The target is a DUF6950 domain-containing protein from Sphingomonadaceae.

Target sequence: MDLAARRDATRRTVERFAGHPFVWGRYDCGKMVIAHLRLMGRRPVLGPGGSWKTMAGAHRFARRHGGSGSACLDGWMPGSRIIPAQAIIGDIVEMPGEEPFGAFGVCVGNGRVLAYHEDAEGAAIIQPAQYLGAWRV

Starting nanobody, numbered sequentially rather than by an antibody scheme: QLQLVESGGGLVQAGGSLRLSCTASGSSFRMGWFRQGPGKEREFVASILVSDGDTYYVDSVKGRFTISRDNAKNTLYLQMNSLKSEDTAVYYCAAQTYGSLTGWRHWGKGTRVTVSS

Folding the sequences together gives this model.
Amino acid sequence: MDLAARRDATRRTVERFAGHPFVWGRYDCGKMVIAHLRLMGRRPVLGPGGSWKTMAGAHRFARRHGGSGSACLDGWMPGSRIIPAQAIIGDIVEMPGEEPFGAFGVCVGNGRVLAYHEDAEGAAIIQPAQYLGAWRV
Amino acid sequence: QLQLVESGGGLVQAGGSLRLSCTASGSSFRMGWFRQGPGKEREFVASILVSDGDTYYVDSVKGRFTISRDNAKNTLYLQMNSLKSEDTAVYYCAAQTYGSLTGWRHWGKGTRVTVSS
């Protein structure tokens, strides 16, 4: 996928999720990542439990897919791990966060990331202080 | 500055219908309706994404309310059917722009809807 296509898909993810009120199962971190992967041309296989409506449902989904959000990403995109410093617009990064998922965001360019954040009414564009991992989408 | 002007509020009997309109003076990427009932906090009602028309509704209005947008007129609508007394509120039009990605920063003055039993 060329850079222009990456920018367009990432713009669509930002428009859909930035600032929209948080809703488990529709406007949450897991659903943001899934929607972004689809806009980037990936086909994450969800199987049973992918229609979660609660935090507990999201936790059960993660357990079914290796126990963590990073395990979900590894399963959906085998061999896609990169060094976080190499992440470009449209890539997924992991930041420190609450168990069992941690925190995942979509790179929007220039070191900025669309991610869920306690002090905002939805996903917000932030500059992370620390990265735990990254995936070339 | 983006201006939002609501209209269409009024008095209606329970079970009736009402259509709210909101005209925007400029561009936004998402628009929505909020409402504030007597003695209550303002609550989210429905939203629409400008680019593809994707919608979301709170459970209490699903199946009864329809949000829509006319791109040519830059106008947002809320069709409210099967109205209930608990729908009585001031309804606010709201919008998000690229300069306000962290929340709903643009608001109309509101239009009052009263549902009588």

Every structure here, and every gain, loss or tie in binding, is computed rather than measured.

## Mutant 1: positions 29 and 56

The binder with Phe29→Met and Tyr56→Val is predicted to bind far less tightly than the starting design, which remains the running best. Binder Phe29 rests against target Glu15, while Tyr56 spans target His20, Val23, Arg26 and Tyr27. Valine probably cannot cover that patch, but the mutant has no reliable pose, and neither mutation is tested separately.

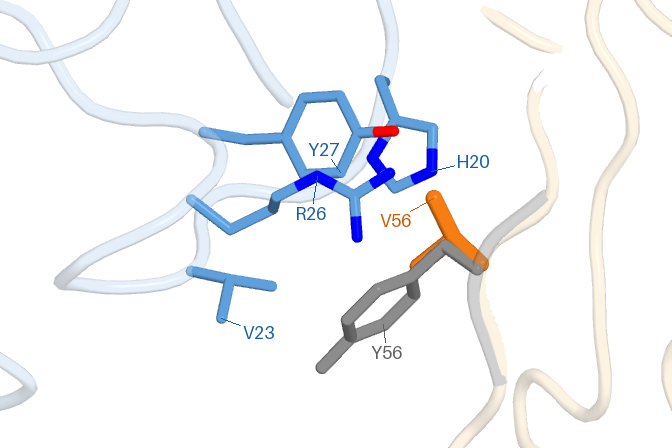
Tyr56→Val is laid onto the earlier pose, with the old side chain gray, the new orange, and target His20, Val23, Arg26 and Tyr27 blue. These views use one predicted model apiece and draw its polar contacts as dashes; the text counts only contacts that most of the models share.

## Mutant 2: positions 29, 30 and 49

With Phe29→His, Arg30→Gln and Leu49→Asp, predicted binding goes down sharply. No convincing complex emerges. Binder Arg30 originally hydrogen-bonds to the target backbone at Glu15, Arg16 and Ala18, a network that shorter, neutral glutamine may not sustain. Binder Phe29 and Leu49 both touch target Glu15, which could repel the new aspartate.

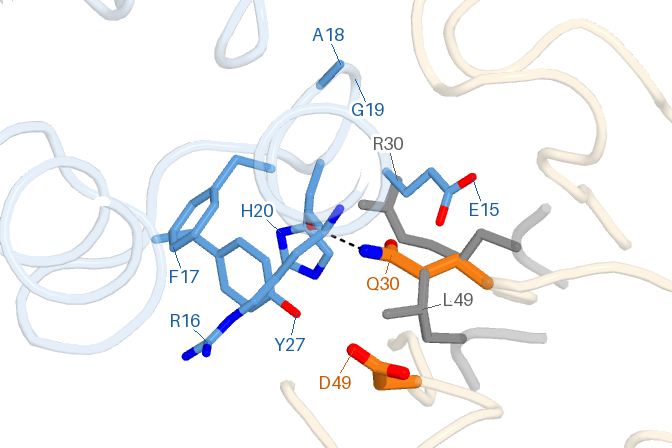
Arg30→Gln and Leu49→Asp appear with target Glu15 through His20 and Tyr27.

## Mutant 3: position 96

If Gln96→Tyr is made, binding is expected to be far better, and this mutant becomes the running best. Glutamine's hydrogen bond to the backbone of target Ala18 gives way to tyrosine packing against target Ala18 and Gly19. These small residues plausibly let a flat ring lie close.

Binder Phe29, Arg30 and Tyr56 also gain contact with target Ala18, Gly19 and Pro21, respectively. The added packing seems to outweigh the losses, which include binder Asp54's salt bridge to target Arg26.

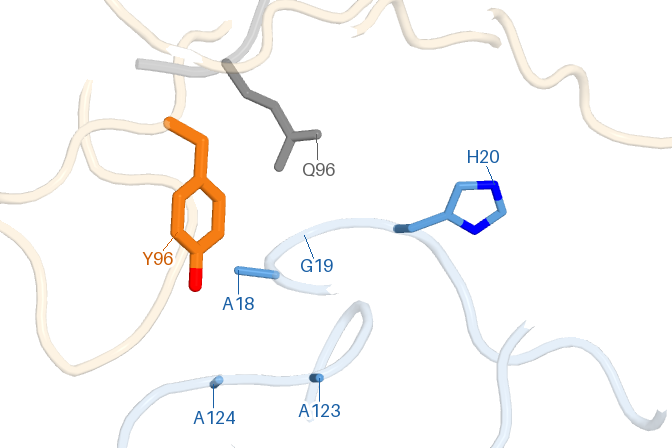
Gln96→Tyr is shown with target Ala18, Gly19, His20, Ala123 and Ala124.

## Mutant 4: positions 51, 54 and 100

Against the running best, combining Ser51→Asn, Asp54→Met and Ser100→Gly greatly lowers predicted affinity. Binder Ser51 only grazes target Glu15, Asp54 grazes target Arg16 and Tyr27, and Ser100 has no stable partner. Such sparse contacts do not explain why the mutant cannot be placed reliably.

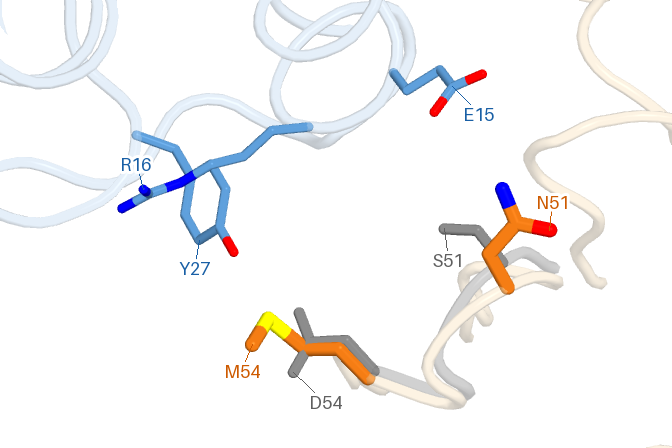
Asp54→Met and Ser51→Asn appear with target Glu15, Arg16 and Tyr27.

## Mutant 5: positions 29, 30 and 100

The mutant carrying Phe29→Arg, Arg30→Ile and Ser100→Glu is computed to bind far less tightly than the running best. Its pose is uncertain. It gives up the ring lying on target Glu15 and Ala18, and isoleucine's side chain cannot replace binder Arg30's hydrogen bonds. That loss is a plausible cause, though the other mutations may contribute.

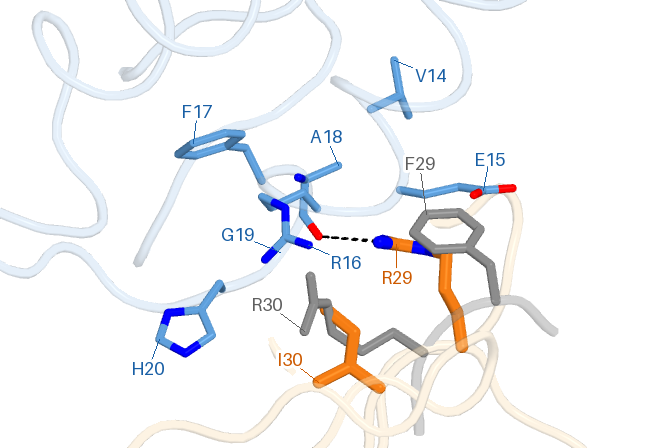
Arg30→Ile and Phe29→Arg are shown with target Val14 through His20.

## Mutant 6: positions 51 and 100

With Ser51→Asn and Ser100→Leu, modelled binding falls steeply. No dependable pose remains, although the two serines offer only a light touch from position 51 on target Glu15. Mutant 4 shares Ser51→Asn, which casts suspicion on that mutation without isolating it.

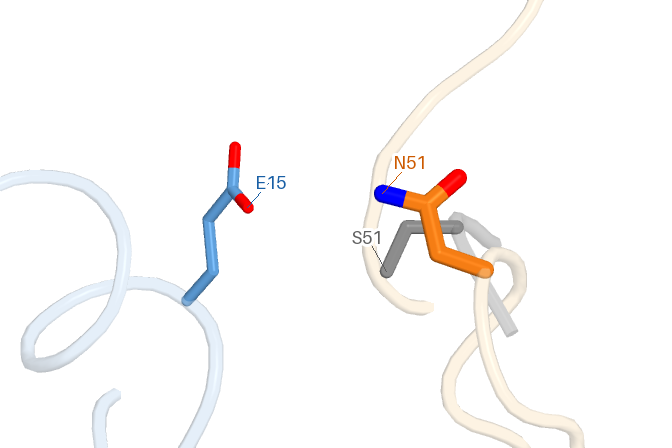
Ser51→Asn appears with target Glu15.

## Mutant 7: position 103

If Gly103→Val is made, binding is expected to be far poorer. Binder Gly103 has no persistent target contact, and the mutant has no trustworthy pose. Glycine fits tight spaces and unusual backbone angles, so branched valine may strain the loop in this sequence context.

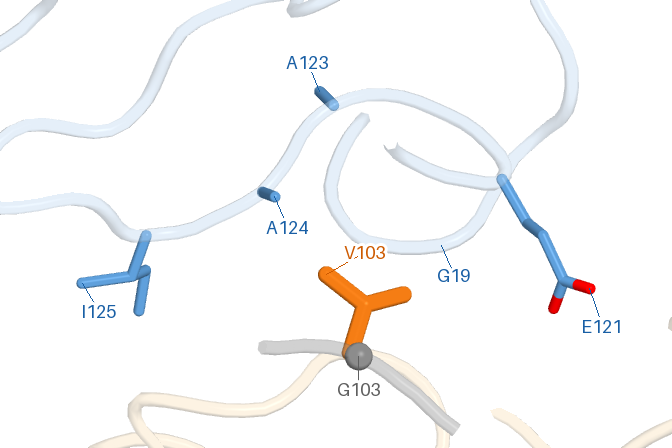
Gly103→Val is shown with target Gly19, Glu121 and Ala123 through Ile125.

## Mutant 8: positions 98 and 100

Relative to the running best, Tyr98→His with Ser100→Asn raises predicted affinity, and both are carried forward. Like tyrosine, histidine offers a ring and a polar group: it lies against target Arg11 and Glu15 and hydrogen-bonds to the latter. Binder Asn100 still has no stable partner.

Elsewhere, binder Leu49 meets target Arg16 and binder Asp54 hydrogen-bonds to target Tyr27, while binder Trp104 loses its bond to the backbone of target Gly19. The benefit may be indirect, and neither mutation can claim it alone.

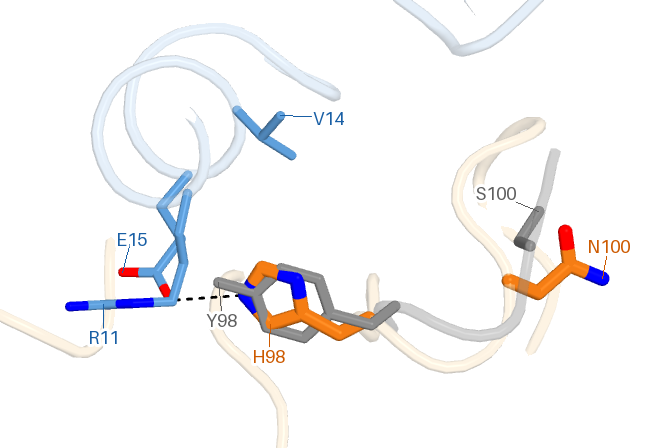
Tyr98→His and Ser100→Asn appear with target Arg11, Val14 and Glu15.

## Mutant 9: positions 98 and 102

The mutant with His98→Leu and Thr102→Ser is predicted to bind less tightly than the running best. Leucine touches target Val14 but cannot keep histidine's hydrogen bond to target Glu15, and binder Arg30 loses its bond to target Arg16. These losses apparently outweigh gains such as the new serine's hydrogen bond to the backbone of target Ile125.

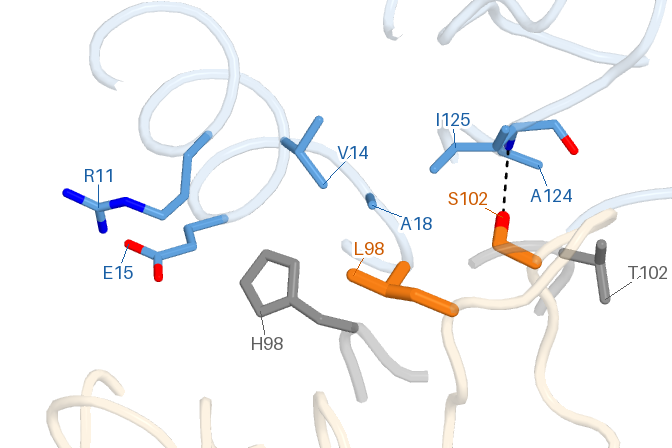
His98→Leu and Thr102→Ser are shown with target residues including Val14, Glu15 and Ile125.

## Mutant 10: positions 98, 102 and 103

With His98→Tyr, Thr102→Glu and Gly103→Val, expected binding drops a long way. There is no reliable pose to inspect. The mutations undo part of mutant 8 and again put valine beside binder Trp104, as in mutant 7, so crowding in the loop is one possibility.

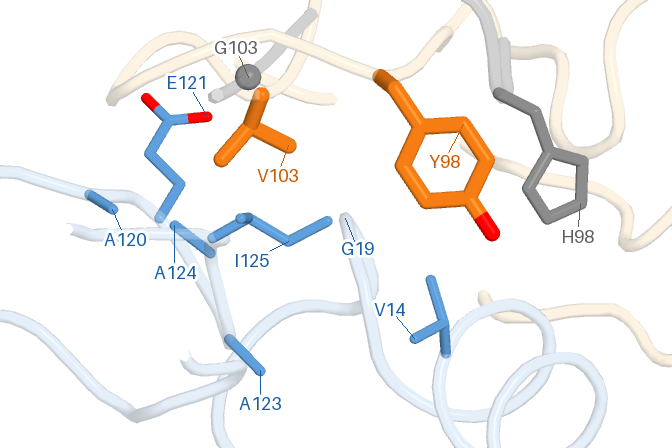
His98→Tyr and Gly103→Val appear with target residues including Val14, Gly19, Glu121 and Ile125.

## Mutant 11: positions 102 and 104

If Thr102→Glu and Trp104→Tyr are made, binding is predicted to be poorer. Binder Trp104 covers target Gly19 and Glu121; the smaller tyrosine keeps only Gly19, adding a hydrogen bond to its backbone. The new glutamate finds no steady partner, and binder Leu101 loses its packing on target Val14 and its backbone bond to target Ile125, suggesting a loosened loop.

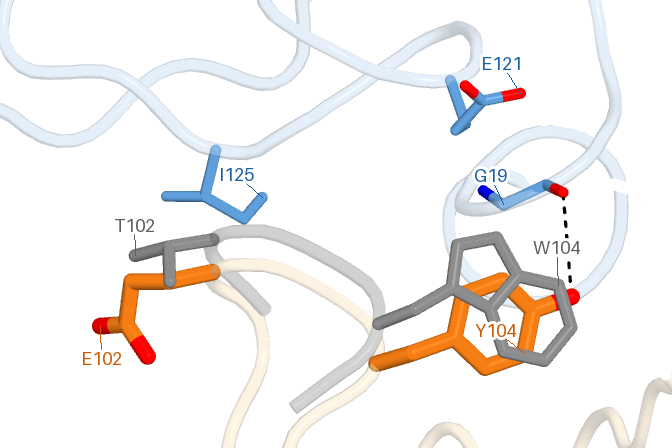
Trp104→Tyr and Thr102→Glu are shown with target Gly19, Glu121 and Ile125.

## Mutant 12: position 102

Thr102→Glu alone keeps predicted affinity near that of the running best, which stays unchanged. Threonine and glutamate both merely brush target Ala124 and Ile125. This tolerance suggests that mutant 11's decline involves Trp104→Tyr, alone or in combination.

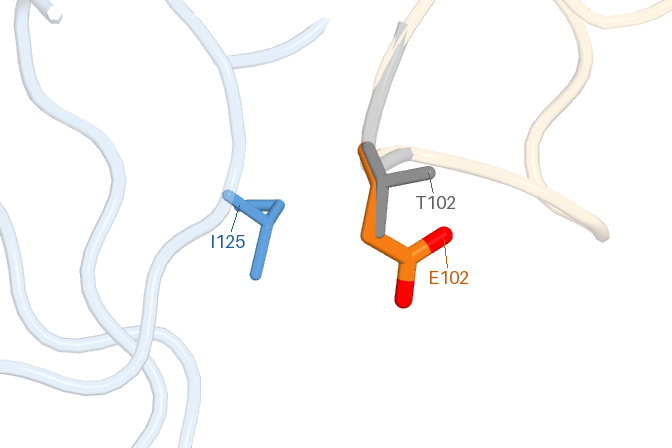
Thr102→Glu appears with target Ile125.

## Mutant 13: positions 96 and 102

The mutant pairing Tyr96→Arg with Thr102→Glu is expected to bind far less tightly than the running best. Ring packing on target Ala18 and Gly19 gives way to a hydrogen bond to the Ala18 backbone, as with the original glutamine. The pose shifts and, despite new polar contacts elsewhere, binder Arg30 loses its bonds to target Glu15 and Ala18. Since Thr102→Glu alone is about neutral, replacing the tyrosine is the likelier cause.

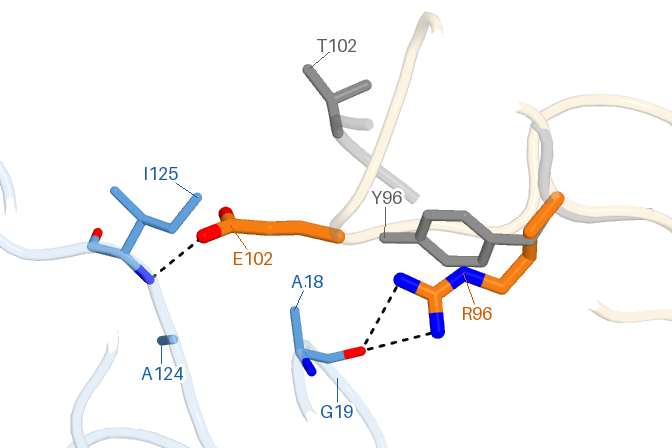
Tyr96→Arg and Thr102→Glu appear with target Ala18, Gly19, Ala124 and Ile125, the old binder laid onto the new pose.

## Mutant 14: positions 102, 103 and 104

With Thr102→Glu, Gly103→Val and Trp104→Tyr, predicted binding goes up, and all three enter the running best. Binder Val103 now rests on target Ala18, while the glutamate only skims target Ile125 and the tyrosine has no lasting target contact. Binder Phe34 gains target Pro21, and binder Phe44 and Ser47 gain target His20, though some other contacts lapse.

Valine at 103 fares poorly in mutants 7 and 10, and the other two mutations together lower predicted affinity in mutant 11, so the effects do not simply add. Perhaps a smaller residue at 104 makes room for valine, although both earlier valine mutants also differ in carrying Tyr98.

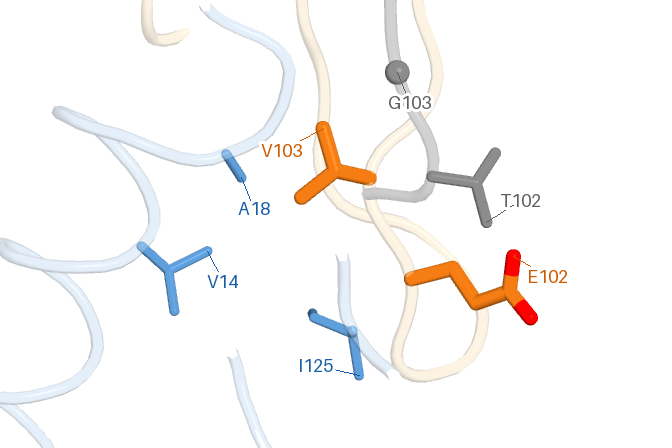
Thr102→Glu and Gly103→Val appear with target Val14, Ala18 and Ile125, the old binder laid onto the new pose.

## Mutant 15: positions 29 and 105

If Phe29→Gln and Arg105→Ile are made, binding is expected to be far poorer. Glutamine still touches target Glu15, but isoleucine forfeits binder Arg105's salt bridge to target Glu121 and scarcely reaches target Gly19. Hydrogen bonds from binder Arg30 to target Ala18 and binder His98 to target Glu15 also disappear. The lost charge pairing may matter, but neither mutation is isolated.

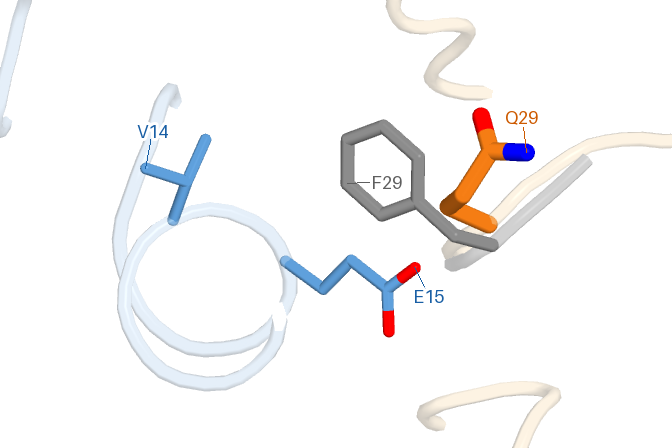
Phe29→Gln is shown with target Val14 and Glu15.

## The resulting design

Mutant 14 is the overall best, with a confidently modelled interface and far better predicted binding than the start. It carries Gln96→Tyr, Tyr98→His, Ser100→Asn, Thr102→Glu, Gly103→Val and Trp104→Tyr.

Final sequence: QLQLVESGGGLVQAGGSLRLSCTASGSSFRMGWFRQGPGKEREFVASILVSDGDTYYVDSVKGRFTISRDNAKNTLYLQMNSLKSEDTAVYYCAAYTHGNLEVYRHWGKGTRVTVSS

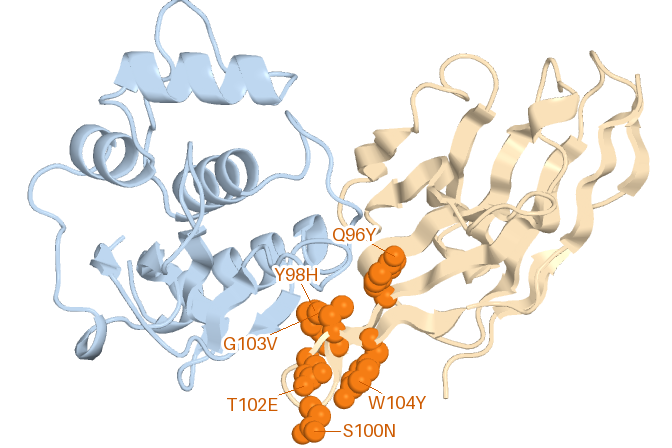
The whole final complex shows the target in pale blue and the binder in pale orange, with side chains changed from the start as orange spheres.

## What this target wants

The predictions favor a binder that grips the target from Glu15 to Pro21, where a helix runs into a loop. The clearest preference is for tyrosine at binder position 96, lying against target Gly19, over glutamine or arginine. The favored design also keeps Arg30 to hydrogen-bond to the target backbone, and a polar ring at 98 for target Glu15.

Around this core, binder Phe29, Phe34, Phe44, Leu49 and Tyr56 supply packing. Binder Asp52 and Asp54 pair with target arginines, and binder Arg105 with target Glu121. These roles rest on modelled contacts and, where tested, combined mutations.

The predictions discourage combinations that remove Arg30, Phe29, Tyr56 or Arg105, or introduce Asn51 or Leu98. Binder position 102 tolerates glutamate, but Val103 is favored only alongside His98, Glu102 and Tyr104, so this loop is best evaluated as a unit.